Shaping a minibinder against a BLUF domain protein

The site on this BLUF domain-containing protein from Stenotrophomonas posed a mixed chemical problem. Nonpolar side chains lay among charged groups and exposed backbone, so a binder had to cover greasy surface while accommodating polar atoms that would otherwise pair with water. All structures and binding effects described here were computed, and experiments would be needed to confirm them.

Target sequence: MTLHALVYFSQAISGLTIDQIDDLTQDAAEHNHLAGVTGILLTDGIHFLQYIEGPEDGLALTYSRILNARSHTEIVELGRSRGGQRRFPYRSMRWIPVDEPELRIAVRSDWRGLAQRRVRLIEGISHTGIDRMRSVVGPYIN

Starting binder, a helical protein of 84 residues: SERERRRELNQELLRLLIAMARIARELEDPDIKAEAWRKLELYQRLASEAAKSSSPSAIPTMERIIRIFTDVIERFAAALRREQ

Modelled complex:
Amino acid sequence: MTLHALVYFSQAISGLTIDQIDDLTQDAAEHNHLAGVTGILLTDGIHFLQYIEGPEDGLALTYSRILNARSHTEIVELGRSRGGQRRFPYRSMRWIPVDEPELRIAVRSDWRGLAQRRVRLIEGISHTGIDRMRSVVGPYIN
Amino acid sequence: SERERRRELNQELLRLLIAMARIARELEDPDIKAEAWRKLELYQRLASEAAKSSSPSAIPTMERIIRIFTDVIERFAAALRREQ
Repeated sequence: MTLHALVYFSQAISGLTIDQIDDLTQDAAEHNHLAGVTGILLTDGIHFLQYIEGPEDGLALTYSRILNARSHTEIVELGRSRGGQRRFPYRSMRWIPVDEPELRIAVRSDWRGLAQRRVRLIEGISHTGIDRMRSVVGPYIN
Repeated sequence: SERERRRELNQELLRLLIAMARIARELEDPDIKAEAWRKLELYQRLASEAAKSSSPSAIPTMERIIRIFTDVIERFAAALRREQ
């Protein structure tokens, strides 16, 4: 069985509060659970970086909800993969606070061709977005 | 105003959560690191619960959480400094 993955960056609406971040995360987790999707949301309170993975149909439904959500604007897809393994299986959605420099580094990471990680490792490059995400989310989520 | 104060406390709580998450990521001792991540999750929940309340008592609750969480963060920050 092959899983798809998607990562996007967006601007949170002005004045978004912790309870609003938590509520949208819990709502996403409920829908993601039913769709077989797991994911991580990084936020500095101003921006979102979200990584989601799951079966193709579940991911398409999840992404459609993301595109229509009122909690953010200026959505930019940073990367997509087809036919991968589940990388963050622990939560249907979990939000992790980061500061702005940490978020910027993650956004600037190489997200194109998530399946190309092996080639970059062989060449001695270890700055993929997946590598950065693993360092940011810590042991509980891994 | 009450609305302005709630906004200020929410911003301070978010700042503390960000600081705790950074410390938890930088800690190397696996037992201390795991505890720091558990504390982060606890305070994410406590902050969210306090911020949802429309009661006037939410403000002193948020202020208490900030005071206690600041002390927790300092303990883990001290542990991180000892590793460095």

The first variant changed the binder's R to Q at position 25 and E to Y at position 41. R25, in helix 1, had formed a salt bridge with target E102 and hydrogen bonds to the backbone of P97 and V136. E41, in helix 2, had paired with target R91. Relative to the start, the combination was predicted to be detrimental to binding. Q25 merely rested against target E102, while Y41 lay against R94 and Y140. Losing the charge pairs probably hurt, though neither substitution could be blamed alone.

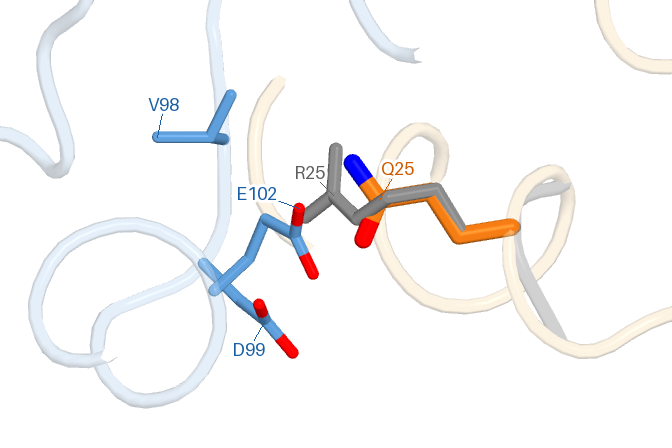
R to Q at position 25 near target V98, D99 and E102, with the old side chain gray, the new one orange and target residues blue. Each close-up shows one of several predicted models, with close polar atoms joined by dashes; the text follows the consensus of the predictions, so the two can differ.

Another variant changed Q to E at position 44 in helix 2. The glutamine had lain against target W95 and hydrogen-bonded to its backbone and to R94. Predicted affinity decreased. E44 formed a salt bridge with target R94 but lost touch with W95, suggesting that the charge pair was a poor exchange for that contact.

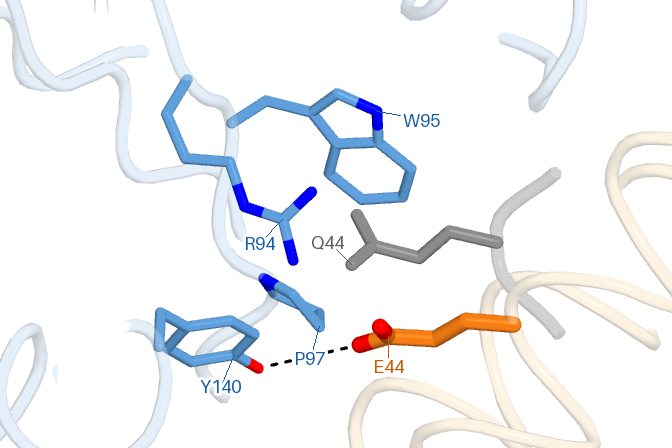
Q to E at position 44, with target R94, W95, P97 and Y140.

Next came W to S at position 37 and A to V at position 47, both in helix 2. W37 had covered target I96 and V137 through P139, and A47 had touched target I18. Compared with the start, the modelled association weakened greatly, and no reliable bound structure emerged. Removing a broad ring or crowding the alanine's space could each have been responsible.

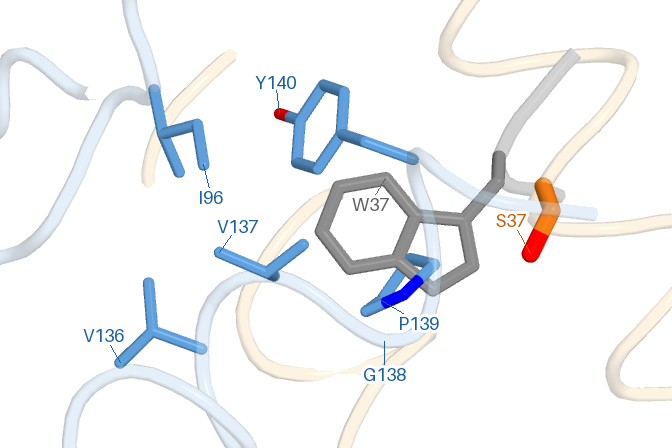
W to S at position 37, with target I96 and V136 through Y140.

R to V at position 25 replaced just the arginine that had reached target E102 and the nearby backbone. The binder was expected to be less able to bind. Valine only grazed E102, so the position seemed to need arginine's reach, charge or hydrogen-bond donors.

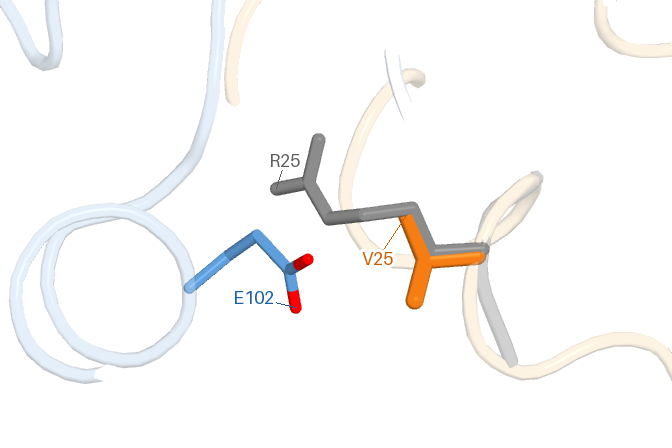
R to V at position 25, with target E102.

K to R at position 33 altered a helix 2 residue that had only brushed target P139. Computed binding stayed about level with the start. Arginine settled against P139, but this added contact apparently counted for little, and it was not retained.

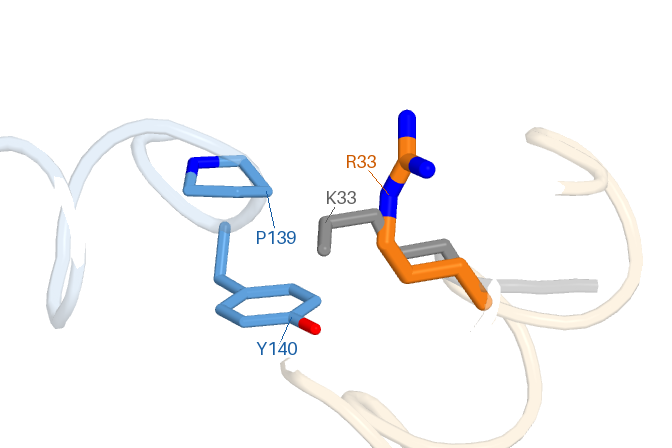
K to R at position 33, with target P139 and Y140.

The next variant combined E to D at position 41 with R to Y at position 45. E41 had paired with target R91, whereas R45, a helical turn away, had no lasting partner. The pair was predicted to harm binding. D41 bridged to target R94 and touched Y140, and Y45 remained unengaged. Binder I18 and A21 lost contact with target P97, which may have contributed.

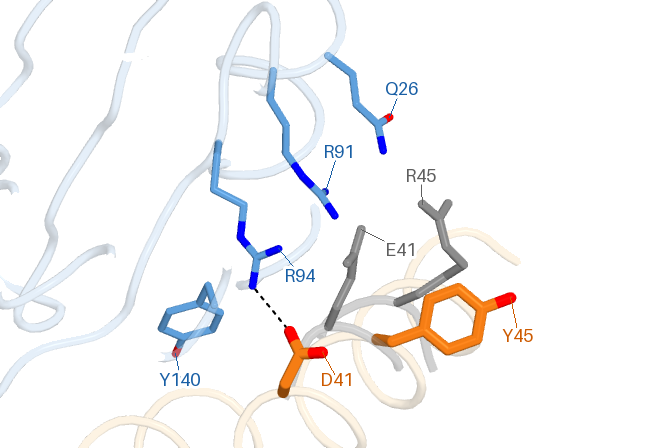
E to D at position 41 and R to Y at position 45, with target Q26, R91, R94 and Y140.

L to Q at position 17 replaced a helix 1 leucine that had nestled against target I18 and P97. Predicted affinity fell sharply. The complex could not be modelled with confidence, but a polar amide would plausibly be costly to bury between nonpolar side chains.

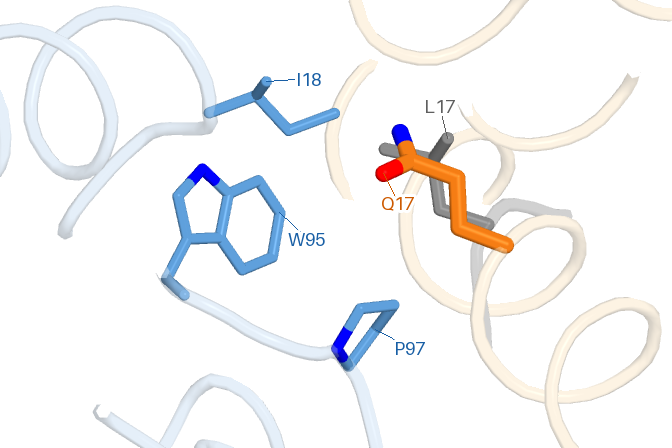
L to Q at position 17, with target I18, W95 and P97.

A to K at position 47 changed the alanine that had sat against target I18. Relative to the start, this greatly weakened the computed association. No dependable arrangement was found, perhaps because a long, charged side chain could not occupy a spot suited to a methyl group.

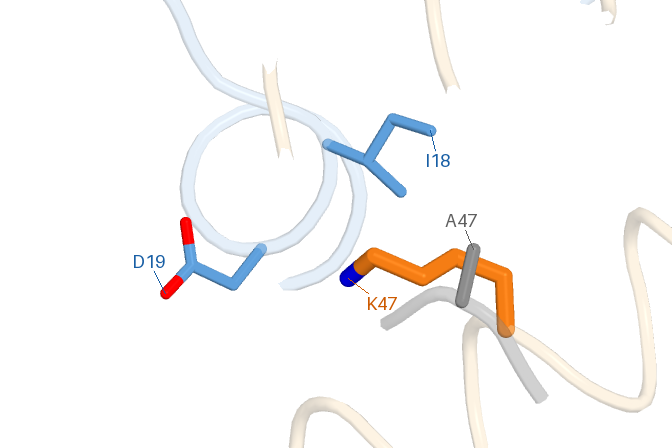
A to K at position 47, with target I18 and D19.

K to V at position 33 was then joined with S to Y at position 48 in helix 2. K33 had skimmed target P139, and S48 had hydrogen-bonded to target D22. The variant was predicted to be less able to bind, and its placement was uncertain. Tyrosine may have been too bulky to take over serine's role, although its effect was not isolated.

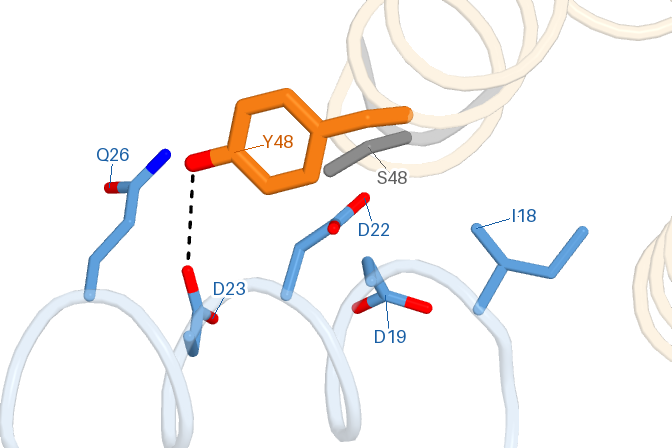
S to Y at position 48, with target I18, D19, D22, D23 and Q26.

Q to R at position 44 again replaced the glutamine that had engaged target R94 and W95. Predicted binding was essentially flat, so the start remained the best design so far. Arginine lost the hydrogen bonds but, unlike glutamate, stayed against W95. Contact with that tryptophan may therefore have mattered more than the bonds.

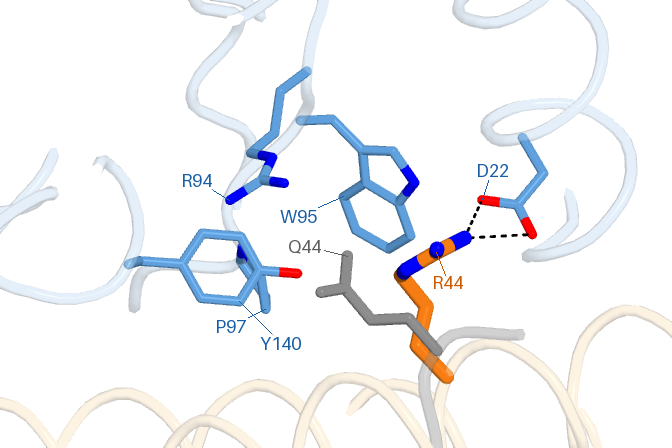
Q to R at position 44, with target D22, R94, W95, P97 and Y140.

E to K at position 41 reversed the charge that had paired with target R91. This was predicted to benefit binding, and K41 was carried forward. Lysine lay against target Y140, while binder L14, R22 and A51 gained contacts with target I21, D99 and I18, respectively. Tyrosine and aspartate had also touched Y140, in poorer double variants, so that contact alone did not explain the gain. The original salt bridge was evidently dispensable.

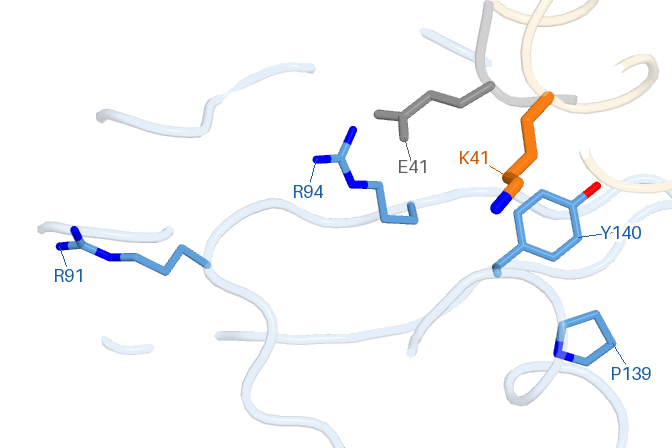
E to K at position 41, with target R91, R94, P139 and Y140.

On that background came L to W at position 13 and I to H at position 18, both in helix 1. L13 had scarcely reached target I18, while the binder's own I18 had rested on target D44 and D99. Computed affinity dropped steeply, leaving no trustworthy bound structure. Tryptophan's bulk or histidine's polarity might have disturbed how the helix sat.

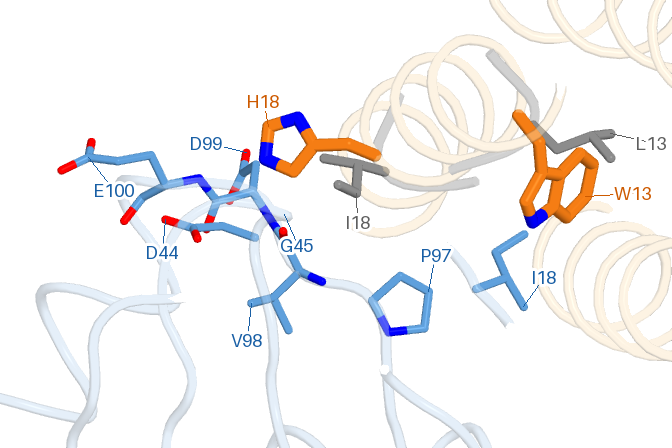
L to W at position 13 and I to H at position 18, overlaid on the earlier complex, with target I18, D44, P97 and D99.

W to Y at position 37 exchanged the ring that, in the K41 design, had lain against target P139 and Y140. This strengthened the modelled association, and Y37 was kept. Tyrosine held the same partners, and binder I18 regained target P97. The smaller ring may have let the helices settle better while preserving an aromatic face that serine had lacked.

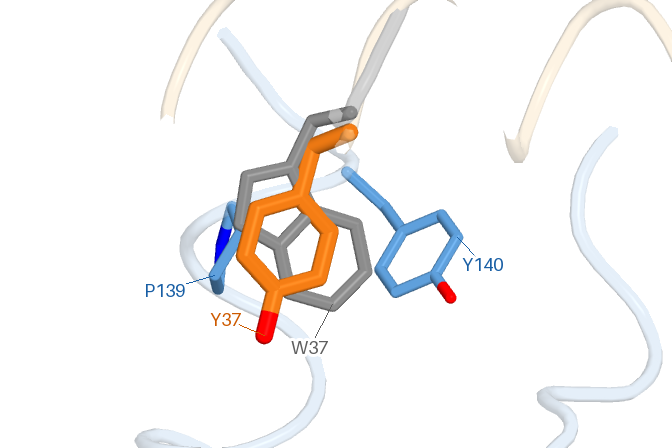
W to Y at position 37, with target P139 and Y140.

The design carrying Y37 and K41 then received N to Q at position 10 and I to G at position 68. N10, in helix 1, had touched target T17 and hydrogen-bonded to D19 and the backbone of I18. Binder I68, in helix 3, had made no persistent target contact. The variant was expected to be better able to bind, and both substitutions were kept. Q10 preserved those contacts and added a hydrogen bond to the backbone of target D19. Its extra reach was a plausible cause, but could not be separated from any effect of G68.

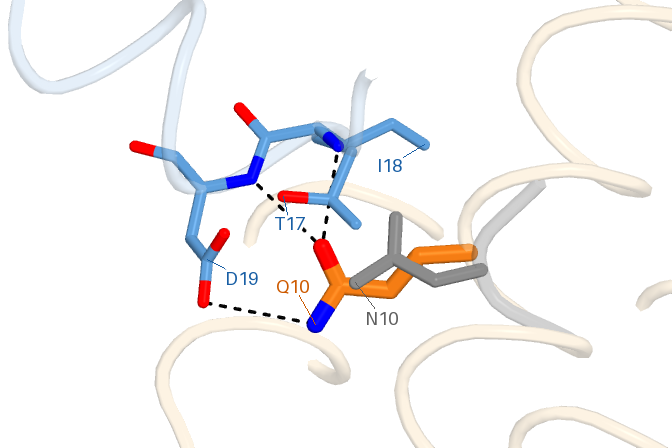
N to Q at position 10, with target T17, I18 and D19.

R to H at position 22 replaced a helix 1 arginine that had leaned on target D99. Computed binding was about even with the best design so far, and R22 stayed. Histidine kept the contact and added a hydrogen bond to D99, which perhaps only repaid the cost of displacing water.

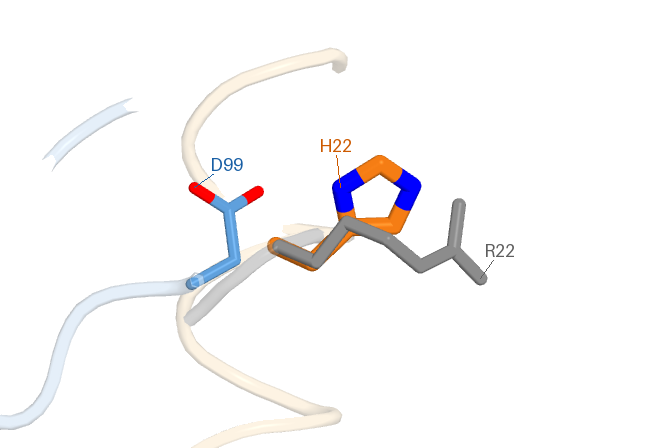
R to H at position 22, with target D99.

E to R at position 35, in helix 2, was paired with S to G at position 54, in a loop. Neither original residue had consistently touched the target. The pair was predicted to be roughly neutral and was not adopted. The new residues also stayed clear of the target, which probably explained the result.

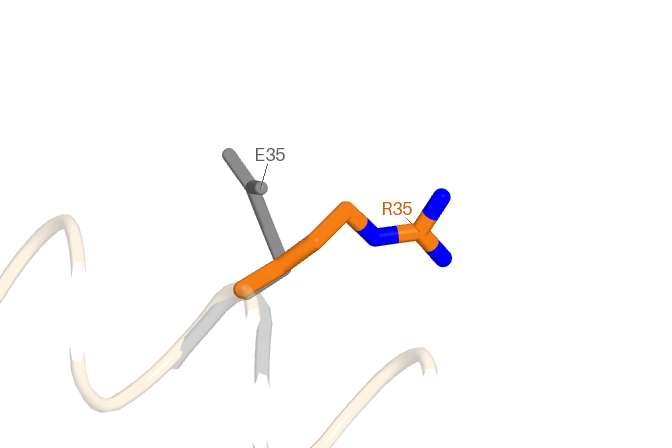
E to R at position 35, with no target residue near enough to show.

The best design overall carried Q10, Y37, K41 and G68, and was predicted to bind far better than the start.

Its sequence: SERERRRELQQELLRLLIAMARIARELEDPDIKAEAYRKLKLYQRLASEAAKSSSPSAIPTMERIIRGFTDVIERFAAALRREQ

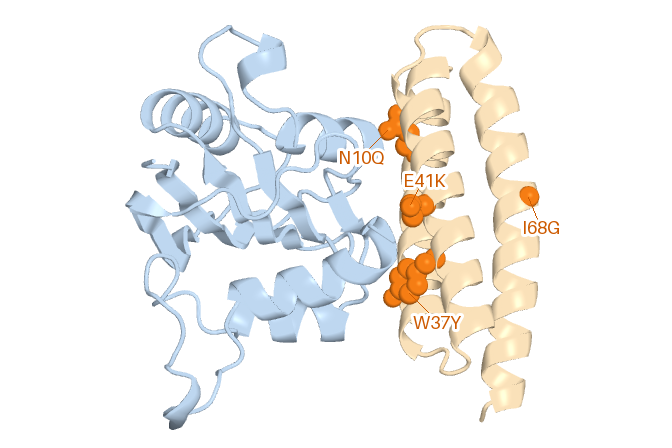
The whole final complex, with the target pale blue, the binder pale orange and side chains that differ from the start as orange spheres.

The predictions favored a binder with a nonpolar center, where L14, L17 and A21 covered target L16, I21, W95 and P97. Around it, they favored a residue at position 44 that stayed against target W95, either glutamine or arginine, and an arginine at position 25 reaching toward the acidic target residues D99 and E102. Tyrosine at position 37 and lysine at position 41 suited the target's P139 and Y140 patch. Glutamine at position 10, tested only alongside G68, appeared to suit the backbone of target I18 and D19.

The predictions argued against a polar residue at position 17, a large one at position 47, a short one at position 25 and an acid at position 44. Serine at position 37 and bulky rings at positions 13, 18 and 48 also looked risky, though each was seen only in a double variant. An added salt bridge or hydrogen bond did not by itself ensure stronger predicted binding.